Interviewer: The target is a Rap1a immunity protein domain-containing protein from Paracoccaceae.

Target sequence: MKYQLAMALTFACSAASADNLSGNELLSICEANGDLAKAGFCLGYVTGVIEGMKWGAASPLLMTGTDASEAERISSVVLGFCSPDSATLGQFVDVVTLHLRNHPADRHGSARLLTQAALRDAFPCSQ

Starting nanobody, numbered sequentially: QVQLVESGGGLVQAGGSLRLSCAASGFTYSIPYMYWYRQAPGKEREWVAAINSDTGDTRYADSVKGRFTISRDNAKNTVYLQMNSLKPEDTAVYYCNVLSRGGLFSLKSYWGQGTQVTVSA

Backbone model:
Amino acid sequence: MKYQLAMALTFACSAASADNLSGNELLSICEANGDLAKAGFCLGYVTGVIEGMKWGAASPLLMTGTDASEAERISSVVLGFCSPDSATLGQFVDVVTLHLRNHPADRHGSARLLTQAALRDAFPCSQ
Amino acid sequence: QVQLVESGGGLVQAGGSLRLSCAASGFTYSIPYMYWYRQAPGKEREWVAAINSDTGDTRYADSVKGRFTISRDNAKNTVYLQMNSLKPEDTAVYYCNVLSRGGLFSLKSYWGQGTQVTVSA
Repeated sequence: MKYQLAMALTFACSAASADNLSGNELLSICEANGDLAKAGFCLGYVTGVIEGMKWGAASPLLMTGTDASEAERISSVVLGFCSPDSATLGQFVDVVTLHLRNHPADRHGSARLLTQAALRDAFPCSQ
Repeated sequence: QVQLVESGGGLVQAGGSLRLSCAASGFTYSIPYMYWYRQAPGKEREWVAAINSDTGDTRYADSVKGRFTISRDNAKNTVYLQMNSLKPEDTAVYYCNVLSRGGLFSLKSYWGQGTQVTVSA
């Protein structure tokens, strides 16, 4: 059979893994005591989602003459969260984990969107 | 210490060419975005060209498309602006601008001192 099936599976695998993680699964992973692989995944997931949202929103602006500080400001407003520069990565994980713990009715939803919701709640933009 | 060293400006007749260089040194982190801006007398600074070093994507202001080419030598952390078919309207101080990582989820902007380009009629 033909090469086309293998190529189709490759693309589907990449897209599906980004959208399939639930808030329930992320919470379980982040709360797995003593499991270094799951602790690493938790930190990497939260970090990757925040990085991807921030620079995904900023990238089009950065290539059209908008300066970096203005692009960052606009991206924060669009995403709905404005974190302090002094916030630590562990603090972001704590914020996300607490939000998941406190919102059981929503945990069946996307971990990516729940991560954004957690940050919106914890670090609202003042305007 | 971070330094941006611009060179290649000068006086040229209309229709001529110049190549600007901006050498970036002293950066601890990668430099994914590099830019050229210009400022003519009595006008606001305007964006001219951008390059994303990671993807190689380039973008140009409409006023310079087809005449100017931005490029980068990643090994030297140097960005270039090849300016062809120069017009008197291109007369300005040209600034190198570099974006580097500044901290967690942020970028920092650095500017050169500028190099004068003068295009005589």

All structures and binding outcomes here are computed, and none has been measured.

The first mutant is Y33F+L107E. Binder Tyr33 in CDR1 rests on target Leu62 and Met63, and Leu107 in CDR3 on target Trp55. What would you expect for binding?

Designer: Probably weaker. No reliable pose emerges. Putting a charge against Trp55 may be costly, but the lost tyrosine hydroxyl could also matter.

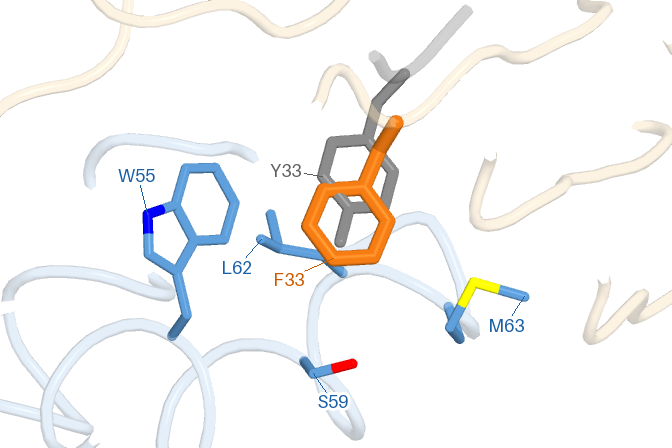
Y33F near target Trp55, Ser59, Leu62 and Met63, with the old side chain gray, the new one orange and target residues blue. Here and below, any dashes link polar atoms that lie close in one sampled model; the discussion ignores those that don't recur across predictions.

Interviewer: Y35T+L107V changes that leucine and CDR1's Tyr35, which hydrogen-bonds to the backbone of target Leu62. Is it predicted to strengthen or weaken binding?

Designer: To weaken it, again without a trustworthy pose. Both replacements are shorter and may fail to reach their partners.

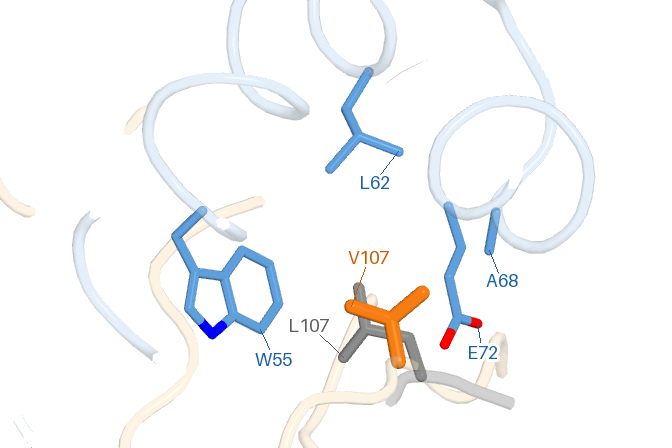
L107V near target Trp55, Leu62, Ala68 and Glu72.

Interviewer: In CDR3, Ser106 only grazes target Glu72. How should S106K rank against the baseline?

Designer: Above it in predicted binding, so it becomes the baseline. Lysine forms a salt bridge with target Asp85 and a hydrogen bond to the Ser83 backbone. Its length and charge seem to suit this acidic loop.

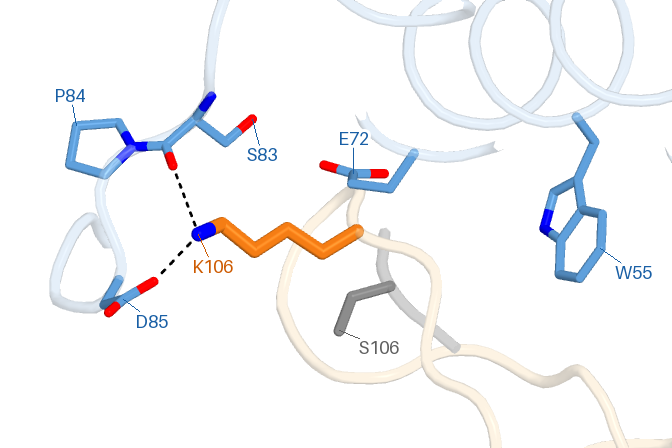
S106K near target Glu72, Ser83 and Asp85.

Interviewer: CDR3's Arg101 has a salt bridge with target Glu51. What do you expect from R101L?

Designer: Probably stronger binding, and it is carried forward. Leucine lies against target Glu51, Lys54 and Trp55. Covering the nonpolar parts of those side chains apparently outweighs an ion pair that competes with water.

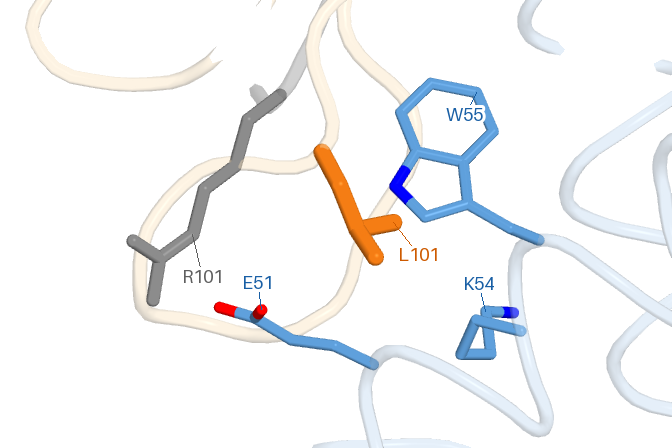
R101L near target Glu51, Lys54 and Trp55.

Interviewer: Asp57 in CDR2 brushes target Met63. Is D57W predicted to help or hurt?

Designer: To hurt. Tryptophan does pack against Met63, but binder Ala50 loses that contact and Tyr35 loses its hydrogen bond. The bulky ring may displace its neighbours.

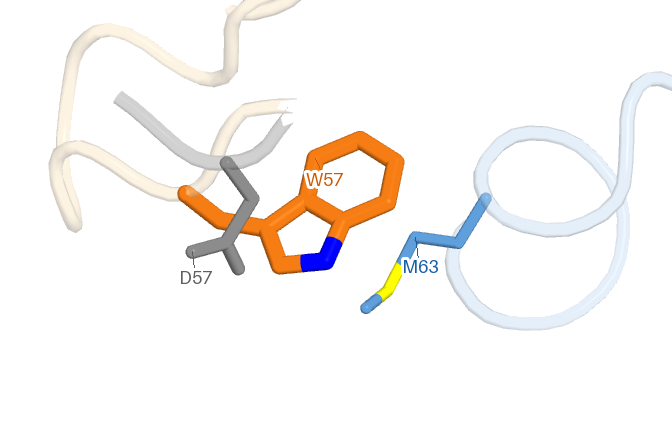
D57W beside target Met63.

Interviewer: L101W+F105N+K106W replaces the new leucine and lysine, plus CDR3's Phe105, which sits among target Thr47, Ile50, Leu89 and Phe92. Where does it rank?

Designer: Far below the baseline, with no dependable predicted pose. It removes a salt bridge and a hydrophobic anchor while adding bulk, and any of those could be responsible.

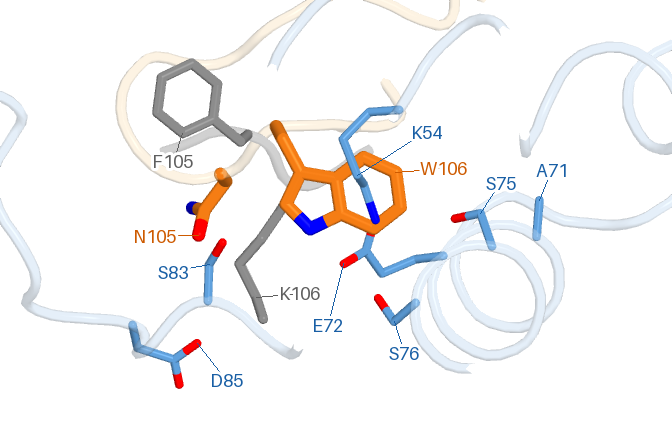
K106W and F105N laid onto the earlier design's pose, near target Lys54, Glu72, Ser83 and Asp85.

Interviewer: In CDR3, Leu99 contacts target Leu62 and Ala68, while Gly103 hardly meets Leu89. What would L99V+G103R do to binding?

Designer: Probably strengthen it, and both mutations stay. Valine keeps the same partners, while arginine hydrogen-bonds to the backbone of target Asp85 and Ala87. A better fit and a firmer hold on that loop may both contribute.

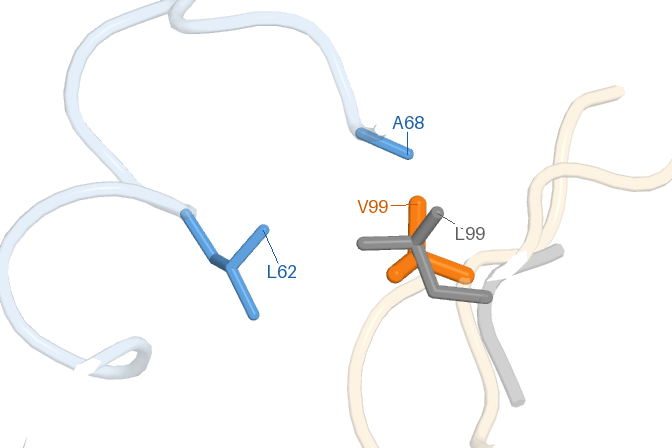
L99V near target Leu62 and Ala68.

Interviewer: R103K+L107P changes that arginine and Leu107, which now spans target Lys54, Trp55, Ala58 and Ala71 and makes a backbone hydrogen bond to Glu72. Stronger or weaker?

Designer: Predicted to be much weaker, and the pose shifts. Lysine finds no lasting partner, and proline touches only target Ala68 and Glu72. Proline has no backbone NH to donate, which may explain the missing bond to Glu72.

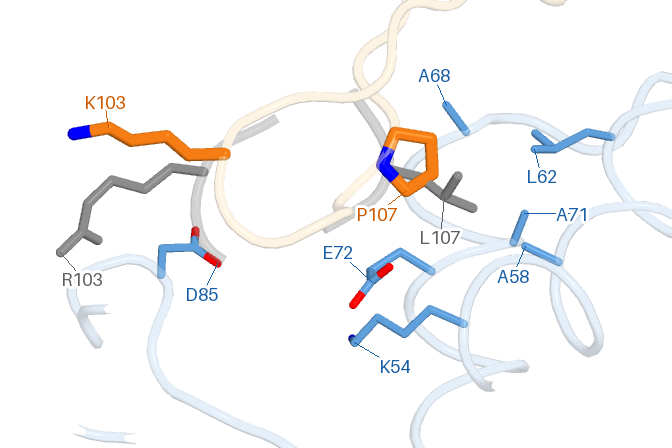
L107P and R103K near target Lys54, Ala68, Glu72 and Asp85.

Interviewer: How does V99M+K106Y rank, replacing the valine on target Leu62 and Ala68 and the lysine paired with Asp85?

Designer: Below the baseline in the predictions. Methionine adds contact with target Trp55, and tyrosine keeps the Ser83 backbone bond but cannot form the salt bridge. Lost charge or added bulk could explain it.

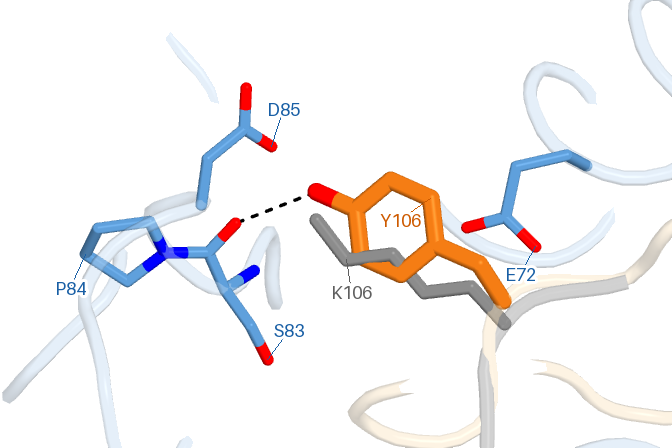
K106Y near target Glu72, Ser83 and Asp85.

Interviewer: F105H+K106N changes the same lysine and the phenylalanine on target Thr47, Ile50, Glu51 and Leu89. Your expectation?

Designer: Probably weaker binding. Histidine trades those partners for target Phe92 and hydrogen bonds with Lys54 and Ala87, while asparagine keeps only Glu72. The new bonds seemingly cannot repay the lost packing and salt bridge.

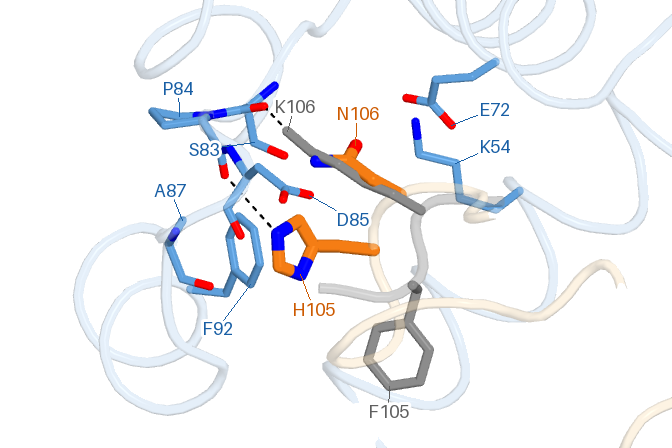
F105H and K106N near target Lys54, Glu72, Asp85, Ala87 and Phe92.

Interviewer: CDR2's Arg59 leans on target Met63, while CDR3's Lys108 and Ser109 skim Ala68. Is R59L+K108R+S109T predicted to strengthen or weaken binding?

Designer: To weaken it. Leucine still meets Met63, Arg108 has no stable contact, and threonine still skims Ala68. The contacts don't explain the decline.

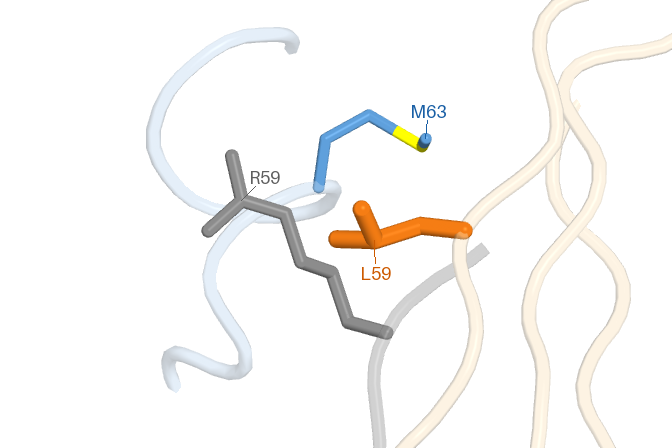
R59L beside target Met63.

Interviewer: Binder Ser30 and Thr58 lightly touch target Trp55 and Met63 respectively, and CDR3's Leu104 covers Asp85, Ala87, Thr88 and Phe92. Where does S30L+T58Y+L104V rank?

Designer: About level in predicted binding, so the baseline stands. Leu30 and Tyr58 offer little contact. Valine gives up target Thr88 and Phe92, but its backbone bonds to Ser83 and binder Phe105 picks up Phe92, perhaps compensating.

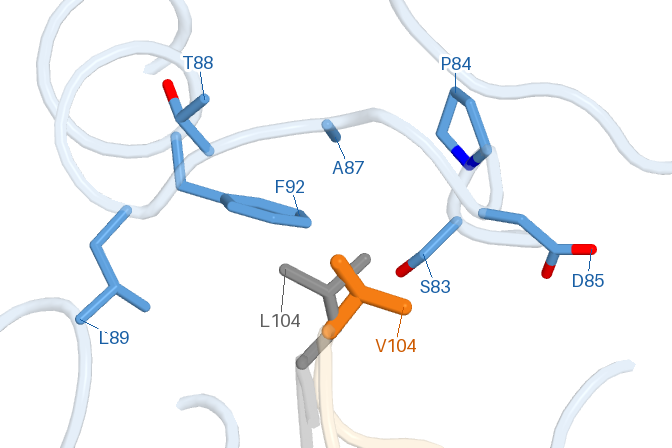
L104V near target Ser83, Asp85, Ala87, Thr88 and Phe92.

Interviewer: CDR2's Thr55 has no regular partner, while CDR3's Ser100 and Lys108 graze target Trp55 and Ala68 respectively. What would T55G+S100G+K108R do?

Designer: Probably strengthen binding, and all three join the baseline. None gains a contact itself, but binder Ser30 now meets target Trp55, Asp57 meets Met63, and Leu107 moves from Trp55 and Ala58 toward Leu62. The glycines may let the loops settle differently, though no mutation can be singled out.

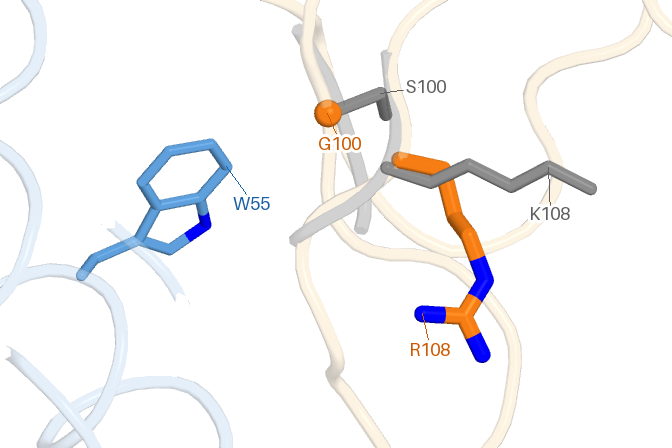
S100G and K108R, with target Trp55.

Interviewer: CDR1's Pro32 now lacks a steady contact, Val99 sits on target Leu62 and Ala68, and Leu104 covers Asp85, Ala87, Thr88 and Phe92. Is P32V+V99L+L104G predicted to help or hurt?

Designer: To hurt greatly. Val32 and Leu99 both reach target Trp55, but glycine offers only a backbone bond to Ser83, and binder Arg103 loses both hydrogen bonds. The hold on the target loop appears to loosen.

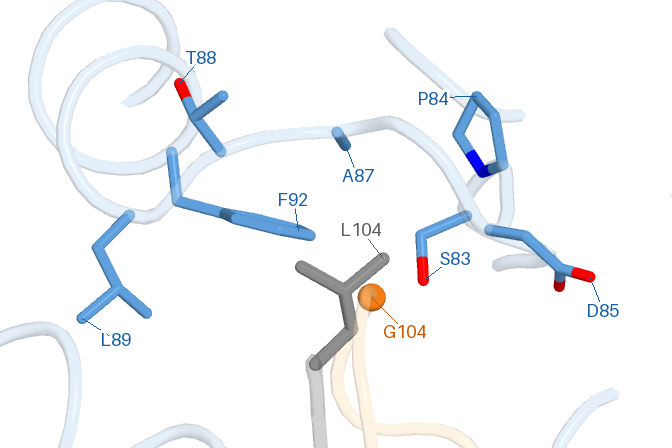
L104G near target Ser83, Asp85, Ala87, Thr88 and Phe92.

Interviewer: How does V99L rank alone, at that site on target Leu62 and Ala68?

Designer: Far below the baseline in predicted binding. Leucine adds target Trp55, but binder Ser30 loses Trp55, Tyr33 loses Ser59, and Leu107 loses Leu62. One extra carbon seems to disturb the surrounding packing, suggesting that valine's compactness matters.

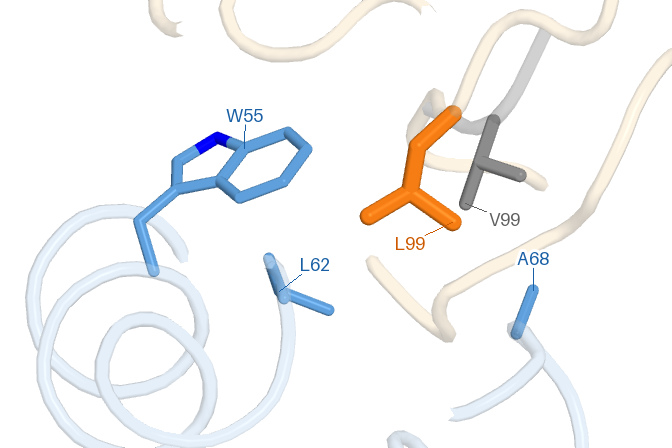
V99L near target Trp55, Leu62 and Ala68.

Interviewer: Y29F+V99L+L104G changes CDR1's Tyr29, in faint contact with target Glu51, along with the valine on Leu62 and the leucine on Thr88 and Phe92. What do you expect?

Designer: Probably weaker binding. Phe29 stays marginal, Leu99 again reaches target Trp55, and Gly104 has only its Ser83 bond. Binder Arg103 loses its bond to target Asp85. I suspect the CDR3 changes.

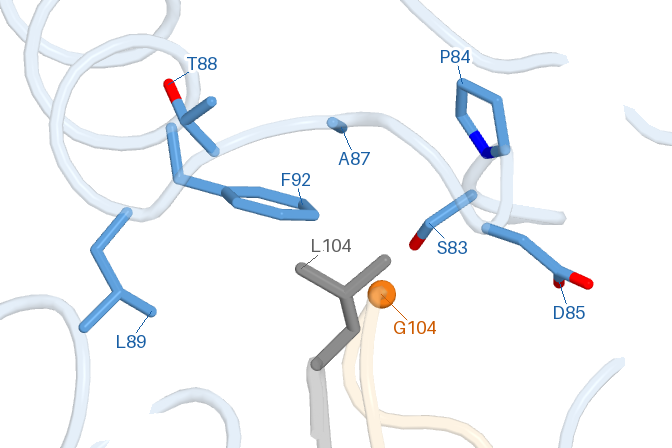
L104G near target Ser83, Asp85, Ala87 and Phe92.

Interviewer: Is Y29F by itself, at that faint Glu51 contact, predicted to strengthen or weaken binding?

Designer: Neither, so the baseline stays. Phenylalanine makes no persistent contact, and the hydroxyl appears dispensable.

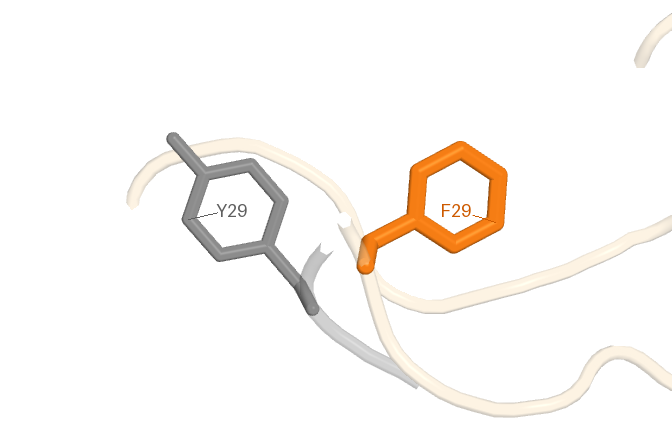
Y29F, with no target residue close enough to draw.

Interviewer: Where does V99L+L104G rank, changing just the valine on target Leu62 and Ala68 and the leucine on the Asp85 loop?

Designer: Below the baseline in the predictions. Leu99 reaches target Trp55, Gly104 bonds to Ser83 without side-chain packing, and binder Arg103 loses both bonds. Yet the drop is smaller than for V99L alone, which the contacts don't explain, so glycine's own cost is uncertain.

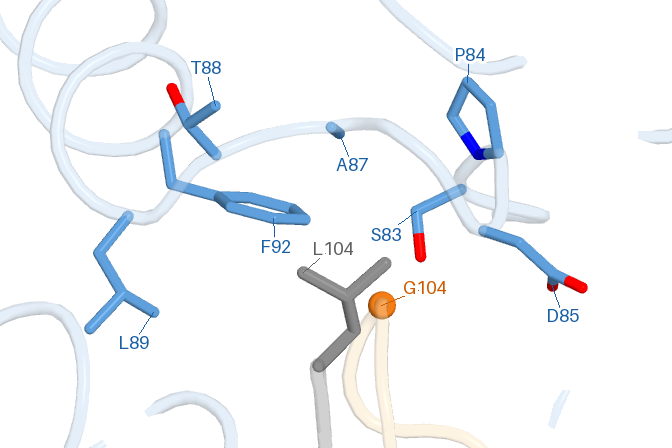
L104G near target Ser83, Ala87, Thr88 and Phe92.

Interviewer: Which design is best overall?

Designer: The one carrying T55G+L99V+S100G+R101L+G103R+S106K+K108R. It is predicted to bind far better than the start, with a confidently modelled interface.

Final sequence: QVQLVESGGGLVQAGGSLRLSCAASGFTYSIPYMYWYRQAPGKEREWVAAINSDGGDTRYADSVKGRFTISRDNAKNTVYLQMNSLKPEDTAVYYCNVVGLGRLFKLRSYWGQGTQVTVSA

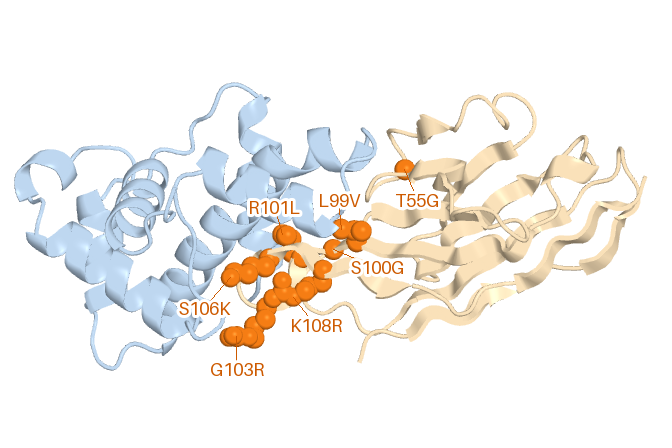
The final complex, with the target pale blue, the binder pale orange and side chains that differ from the start as orange spheres.

Interviewer: What does this target want from a binder?

Designer: The predictions favor a CDR3 that combines nonpolar packing with long, positive side chains. Against the target's helices, they favor compact valine at binder position 99, leucine at 101 over target Lys54 and Trp55, phenylalanine at 105 by Ile50 and Leu89, and leucine at 107 by Leu62 and Ala71. At the target's Asp85 loop, they favor lysine at 106 for the salt bridge and arginine at 103 for backbone hydrogen bonds, with leucine or perhaps valine at 104. Binder Tyr33 and Tyr35 hold the patch around target Leu62.

The clearest things to avoid are leucine at 99 and tryptophan at 57. Replacing binder Phe105, Lys106 or Leu107 also lowers predicted binding, although that evidence comes only from combined mutations.